Scientist: The surface this binder covers is a mostly helical patch, with hydrophobic side chains among charged and polar ones, on a bacterial addiction module antidote protein of the HigA family.

The target sequence is: MPTKRSPAHPGGILKRHYLEPLSLTISMVATALGVSRKTVSKIVNEHGDITPDMSLRLAKAFRTTPELWLNLQRNYDLWHASHDSHAWQRARIVMAHSTHGSAHSRSAWAF

The starting design, a 75-residue minibinder, is: SEEEIEEEKRALKKEIEEKLTELERKAKEKGEEEMITAVEGYRALLNLTKGKSTVDLLYEKIEILDAQLNEINAQ

The two are predicted to dock like this:
């Protein structure tokens, strides 16, 4: 169900639900993740995205699945793509080739 | 205004309760006992929560739970 409310950025989720409750500093997290403090700071200040590589690191460090972080990022990105711009609305359904006559078949997509 | 903030808080609490009910149903269908327990805990927290900022934070916990449940569903 799509929500009317914008989802939280996954960096904000990381900050408010993982770092703050555990009293973790950016330096401690950067060390645990094996990345620079700048990388962590960008994420927790909602200026950096959680990449697949980062999702693996976060999953290991915080004993989650990588999919948790990827799902949070996907939800954020999809909501904003759909609400912050309208250019995508010009996309059209890819029509299948006619299934009648000699030129038909299941190859309609490339078709 | 205070009246608008209180109305927003009440509407958000109602939305959270509806989402918790949906998540509980999904968790029960999948036999996810830990998720059922989490939903019960969040429902209790919702009933105790008075500030708008705390309700906002609880909404984010629901987003986390939903993301976890979707990962199970994607299997």
């Amino acid at each position: 169900m799509p929500t009317k409310r914008s989802p939280a950025h996954p960096g904000g989720i990381l900050k408010r639900h993982y770092l703050e409750p555990l009293s973790l500093t950016i330096s401690m997290v950067a060390t645990a993740l094996g990345v620079s403090r700048k990388t962590v700071s960008k994420i927790v200040n909602e200026h950096g995205d959680i990449t697949p590589d980062m999702s693996l690191r976060l999953a290991k460090a915080f004993r989650t699945t990588p999919e948790l972080w990827l799902n949070l990022q996907r939800n954020y990105d999809l909501w904003h793509a759909s609400h912050d711009s309208h250019a995508w609305q010009r996309a059209r359904i890819v029509m299948a080739h006619s299934t009648h006559g000699s030129a038909h078949s299941r190859s309609a997509w490339a078709f | 205004s205070e009246e608008e903030i209180e109305e927003e808080k009440r509407a958000l609490k109602k939305e959270i309760e509806e989402k918790l009910t949906e998540l509980e149903r999904k968790a029960k269908e999948k036999g996810e006992e830990e998720m059922i327990t989490a939903v019960e805990g969040y429902r209790a927290l919702l009933n105790l929560t008075k500030g708008k900022s705390t309700v906002d934070l609880l909404y984010e916990k629901i987003e986390i739970l939903d993301a976890q449940l979707n990962e199970i569903n994607a299997q």

How do they meet?

Colleague: All structures and binding effects here are computed predictions, not experimental measurements. The binder mainly uses its third helix. Its Asp56 and Tyr59 meet target Arg5, its Glu60 and Ile64 lie against target Ile13 and His17, and its Ala67 and Glu71 reach the target stretch from Thr65 to Leu72. Each variant is made from and compared with the working design, meaning the best so far.

Scientist: What does Glu60→Leu do to the binder?

Colleague: It is predicted to diminish binding sharply. Glu60 rests against target Ala8, Ile13 and His17, forms a salt bridge with Arg16 and hydrogen bonds to His17. Leucine offers a greasy surface but neither polar interaction, which may be why this variant cannot be placed reliably on the target.

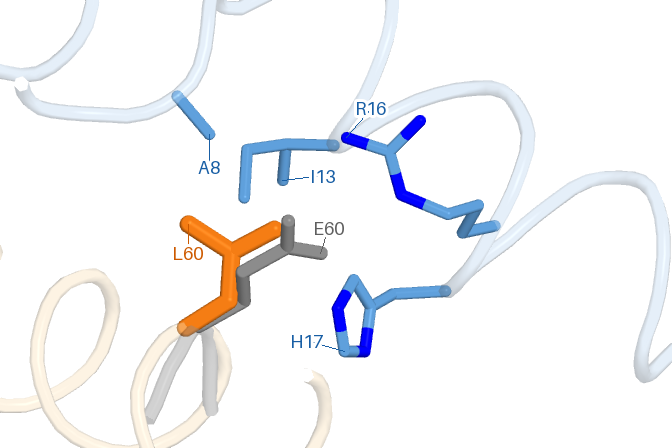
Glu60→Leu on the working design's pose near target Ala8, Ile13, Arg16 and His17, with the old side chain gray, the new one orange and target residues blue. Each close-up shows one of several predicted models, with close polar atoms joined by dashes; the text counts only contacts that most of the models share.

Scientist: And Leu12→Phe, Asp56→Thr and Ala67→Asp together?

Colleague: They give a large predicted loss, with no dependable bound structure. Leu12, on the binder's first helix, touches target Arg5, and Asp56 makes a salt bridge to it that threonine cannot. Ala67 sits against target Leu72, where a charge could be costly to bury. Any of the three might be responsible.

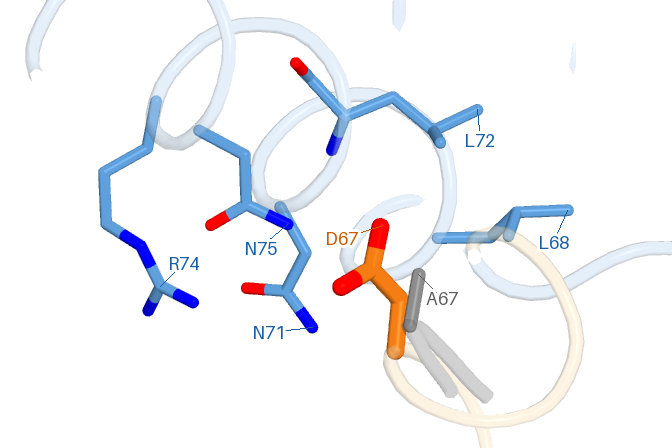
Ala67→Asp on the working design's pose, beside target Leu68, Asn71 and Leu72.

Scientist: What about Leu12→Tyr, Ile64→Phe and Glu71→His?

Colleague: Predicted binding falls steeply. Binder Ile64 nestles against target Ile13 and His17, while Glu71 hydrogen bonds to target Thr65. Rings may fit these sites poorly, but the new arrangement is too uncertain to say.

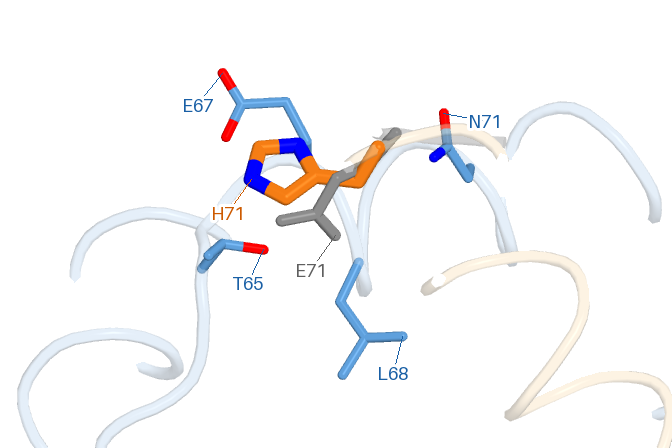
Glu71→His with target Thr65, Glu67, Leu68 and Asn71.

Scientist: Suppose Ile64→Phe is paired with Glu71→Pro.

Colleague: That also brings a large predicted loss and an unresolved binding mode. Proline gives up the side-chain hydrogen bond to target Thr65 and may disturb the end of the binder's third helix. Phenylalanine may crowd target Ile13 and His17, though the two effects cannot be separated.

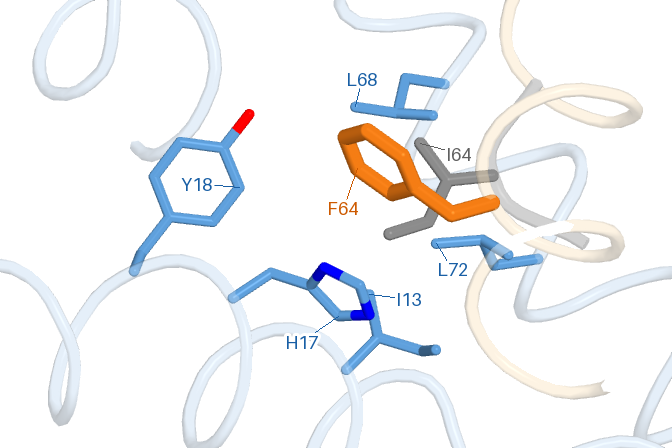
Ile64→Phe among target Ile13, His17, Tyr18, Leu68 and Leu72.

Scientist: How do Leu57→Lys, Glu63→Arg and Ile64→Phe fare?

Colleague: They are predicted to diminish binding greatly, leaving no trustworthy placement. Binder Leu57 leans on target Arg16, so lysine could bring like charges together. Binder Glu63 touches target Pro7 and hydrogen bonds to the backbone of Ala8, and an arginine side chain cannot take over as an acceptor. The phenylalanine remains another suspect.

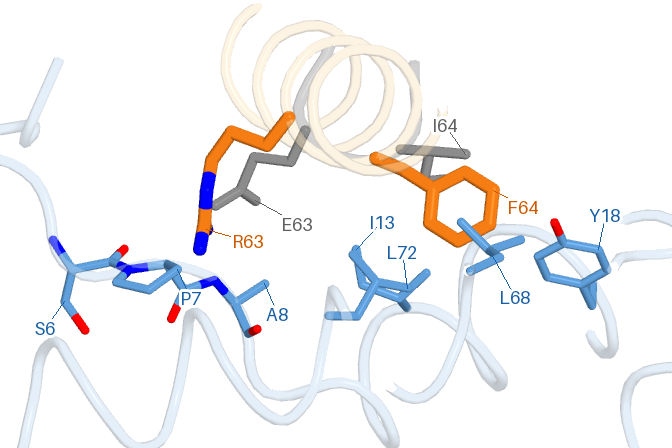
Ile64→Phe and Glu63→Arg on the working design's pose, near target Pro7, Ala8, Ile13 and Tyr18.

Scientist: What happens with Glu60→Asp alone?

Colleague: The predicted loss is large, even though the charge is kept. No clear complex emerges, but aspartate is one methylene shorter, so it plausibly cannot reach both target Arg16 and His17 while covering Ala8 and Ile13. Negative charge alone seems insufficient.

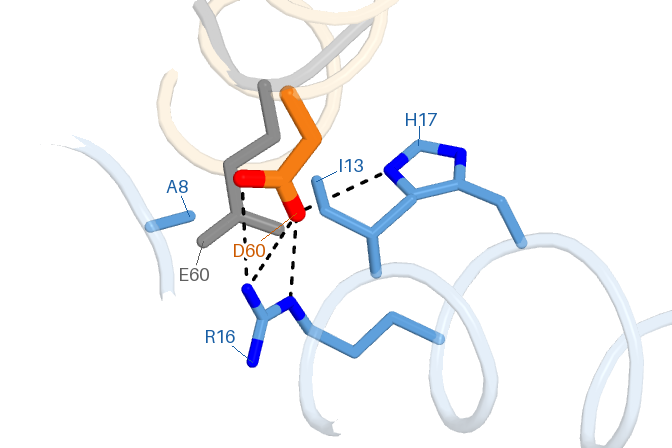
Glu60→Asp with target Ala8, Ile13, Arg16 and His17.

Scientist: And Leu57→Thr, Glu60→Arg and Ile64→Met?

Colleague: This variant is predicted to diminish binding severely, and its position on the target is uncertain. Arginine replaces the binder's attraction to target Arg16 with likely repulsion. The smaller threonine and more flexible methionine could also loosen the packing on either side.

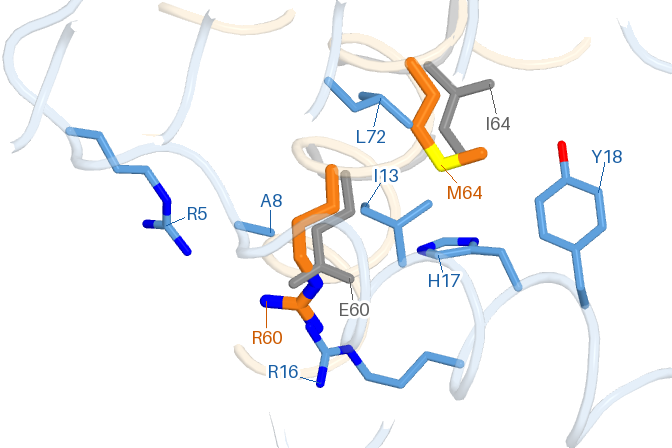
Glu60→Arg and Ile64→Met on the working design's pose, near target Ile13, Arg16, His17 and Tyr18.

Scientist: What comes of Glu60→Ile?

Colleague: A large predicted loss, again without a credible docked structure. Like leucine, isoleucine can neither pair with the charge of target Arg16 nor hydrogen bond to His17. Hydrophobic bulk beside target Ile13 apparently does not compensate.

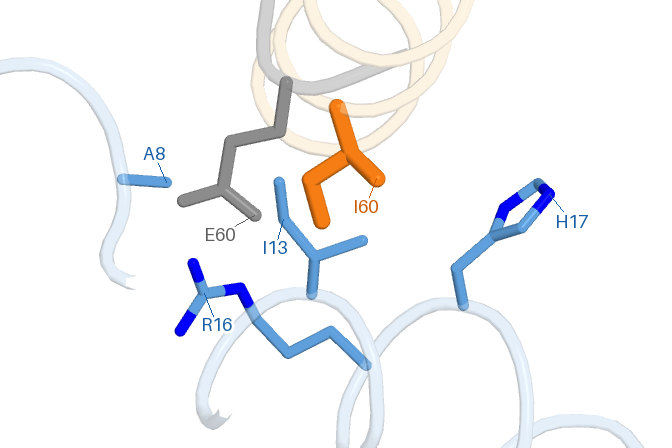
Glu60→Ile beside target Ala8, Ile13, Arg16 and His17.

Scientist: Take Asp56→Glu, Leu57→Arg and Glu60→Lys.

Colleague: Together they are predicted to diminish binding heavily. Glutamate at binder position 56 could in principle still pair with target Arg5, but the other mutations put positive charges where the binder meets target Arg16. Repulsion is a reasonable inference, although the new contacts are unknown.

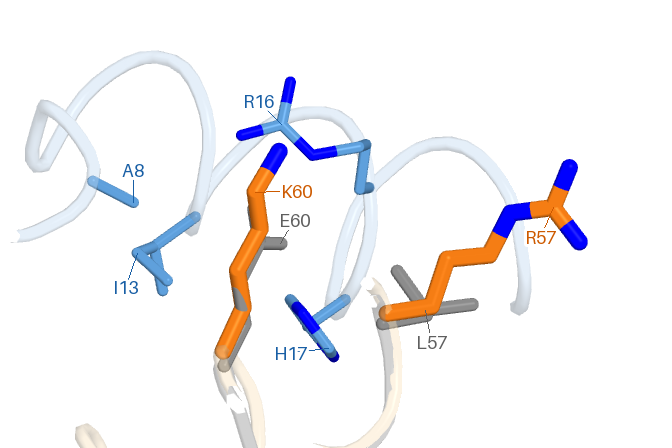
Glu60→Lys and Leu57→Arg on the working design's pose, with target Ala8, Ile13, Arg16 and His17.

Scientist: What about Glu15→Lys, Glu60→Lys and Glu63→Gln?

Colleague: These give a large predicted loss, with no settled way of binding. Glu15, on the binder's first helix, only grazes target Thr3, and glutamine at 63 might still bond to the backbone of target Ala8. The single mutations make losing Glu60 the likeliest cause, though the others may contribute.

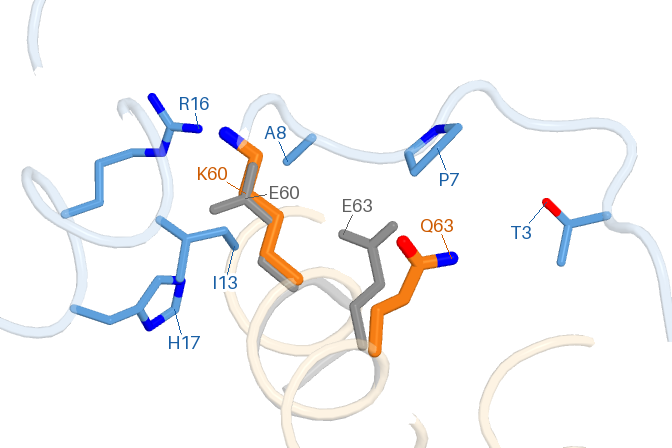
Glu60→Lys and Glu63→Gln on the working design's pose, near target Pro7, Ala8, Arg16 and His17.

Scientist: How does Lys61→Pro fare?

Colleague: It is predicted to diminish binding, though less drastically, so the starting sequence remains the working design. Binder Lys61 lies against target His17 and hydrogen bonds to it. Proline cannot make that bond and, lacking a backbone amide hydrogen, probably distorts the middle of the third helix. The complex is too uncertain to confirm this.

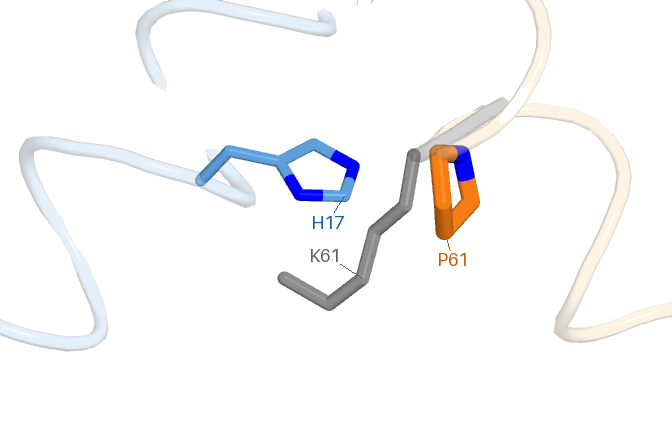
Lys61→Pro next to target His17.

Scientist: And Val39→Ala, Gly51→Glu and Ala67→Val?

Colleague: They are predicted to boost binding, and all three enter the working design. Binder Ala67 touches target Leu72 and makes a backbone hydrogen bond to Asn71, whereas Val67 rests against target Leu68 and Asn71. A slightly larger hydrophobic group may fill that spot better.

Binder positions 39, in the second helix, and 51, in a loop, have no lasting target contact before or after. Elsewhere, binder Lys52 is no longer near the like charge of target Arg5, but Asp56 loses its salt bridge to that arginine. No single mutation can take the credit.

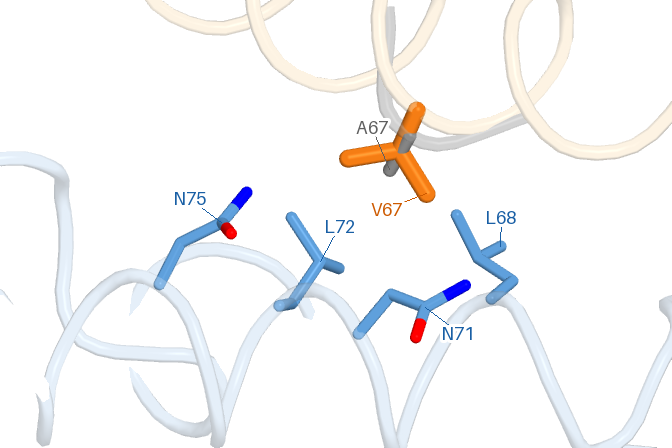
Ala67→Val with target Leu68, Asn71, Leu72 and Asn75.

Scientist: What do Thr21→Ser and Ala44→Ser do?

Colleague: They yield a predicted gain, and both are carried forward. They sit in the binder's first and second helices respectively, and neither the old nor the new residues consistently touch the target. The contacts do not explain this result.

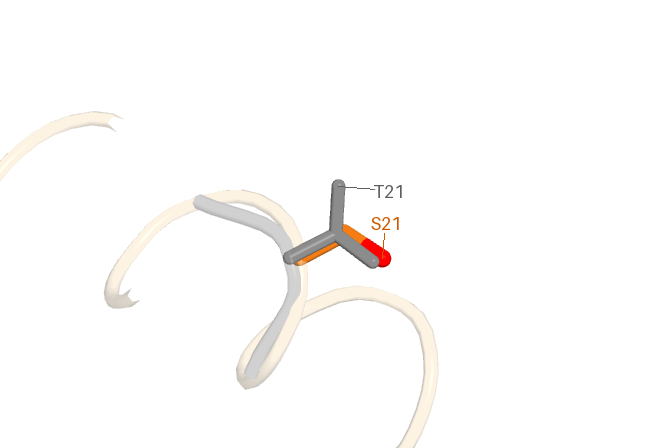
Thr21→Ser, with no target residue near enough to be drawn.

Scientist: Suppose the mutations are Ile64→Ser and Glu71→Lys.

Colleague: The result is a large predicted loss, with no convincing placement. Serine strips away much of the hydrophobic surface facing target Ile13 and His17. In the working design, Glu71 touches target Glu67 and hydrogen bonds to Thr65 and the backbone of Leu68. Lysine might attract target Glu67, but its side chain cannot accept hydrogen bonds. Either mutation could account for the drop.

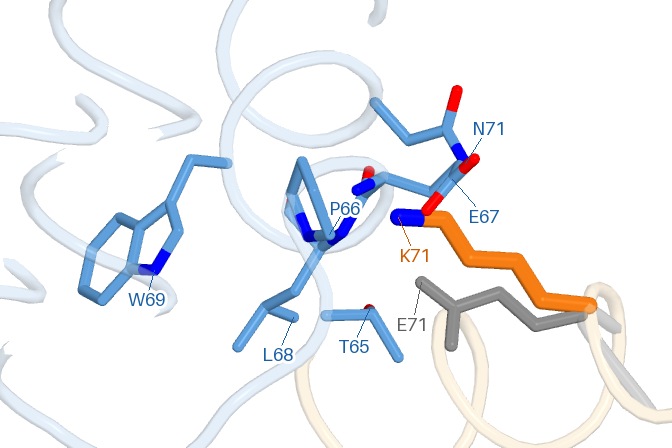
Glu71→Lys on the working design's pose, near target Thr65, Glu67 and Leu68.

Scientist: What about Tyr59→Thr with Val67→Trp?

Colleague: That pair is predicted to diminish binding strongly, so the working design stands. Binder Tyr59 lies against target Arg5, and threonine has no broad ring to offer an arginine. Tryptophan may be too big where valine meets target Leu68 and Asn71. Without a reliable structure, both remain inferences.

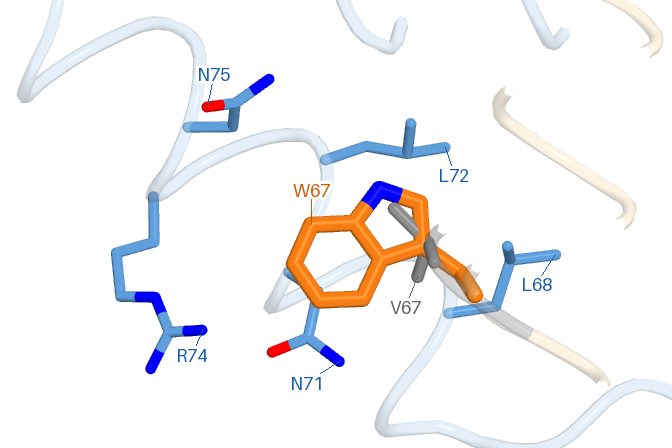
Val67→Trp among target Leu68, Asn71, Leu72, Arg74 and Asn75.

Scientist: And Gln68→Met?

Colleague: It is predicted to boost binding greatly and joins the working design. Both residues, on the binder's third helix, only brush target Leu68, so direct contact hardly explains it. The binder shifts, however, and its second helix gains contacts: Ala38 meets target Thr64, and Glu34 meets target Thr65 while nearing the like charge of Glu67.

In exchange, binder Leu12 leaves target Arg5, Lys61 loses its hydrogen bond to target His17, and Glu71 loses its bond to the backbone of target Leu68. The less polar methionine may favor this new seating.

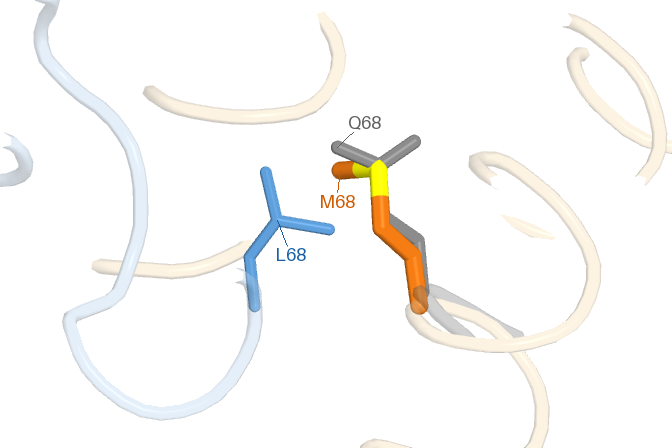
Gln68→Met beside target Leu68.

Scientist: Which design comes out best overall?

Colleague: The one carrying Thr21→Ser, Val39→Ala, Ala44→Ser, Gly51→Glu, Ala67→Val and Gln68→Met. It shows a large predicted gain over the start, and its interface is modelled with confidence.

Its sequence is: SEEEIEEEKRALKKEIEEKLSELERKAKEKGEEEMITAAEGYRSLLNLTKEKSTVDLLYEKIEILDVMLNEINAQ

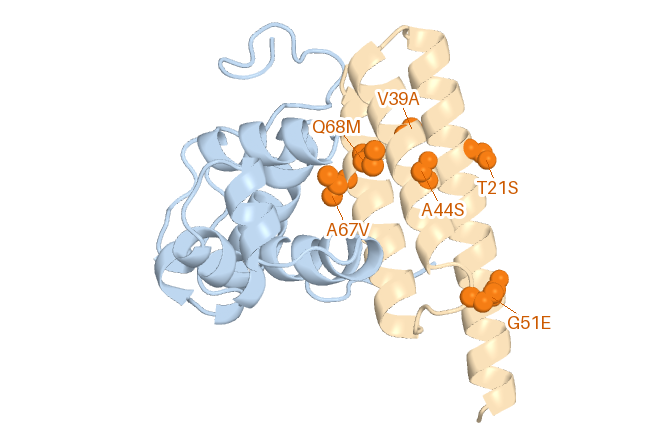
The whole final complex, with the target pale blue, the binder pale orange and side chains that differ from the start as orange spheres.

Scientist: So what does this target want from a binder?

Colleague: Most clearly, the predictions favor glutamate at binder position 60, with the reach and charge to engage target Arg16 and His17. Around it, the favored design has acidic Asp56 and aromatic Tyr59 at target Arg5, with the salt bridge present again, and hydrophobic Leu57 and Ile64 at the patch formed by target Ile13, Arg16 and His17. Binder Glu63 and Glu71 hydrogen bond to the target's Ala8 backbone and Thr65 respectively. These surrounding preferences are less certain, because those positions change only in combinations.

The predictions also favor methionine at binder position 68 and, more tentatively, a compact hydrophobic residue such as valine at 67, against target Leu68, Asn71 and Leu72. The binder's second helix broadens the interface: Glu34, Met35, Thr37 and Ala38 cover target Arg63 to Thr65, Leu45 meets target Tyr18 and Leu22, and Leu48 and Thr49 meet target Pro21.

They disfavor shortening Glu60, making it hydrophobic, or putting proline at binder position 61. With the caution due to combined mutations, they also argue against positive charges facing target Arg16, phenylalanine or serine at binder position 64, aspartate or tryptophan at 67, and giving up the hydrogen bonds at 63 and 71.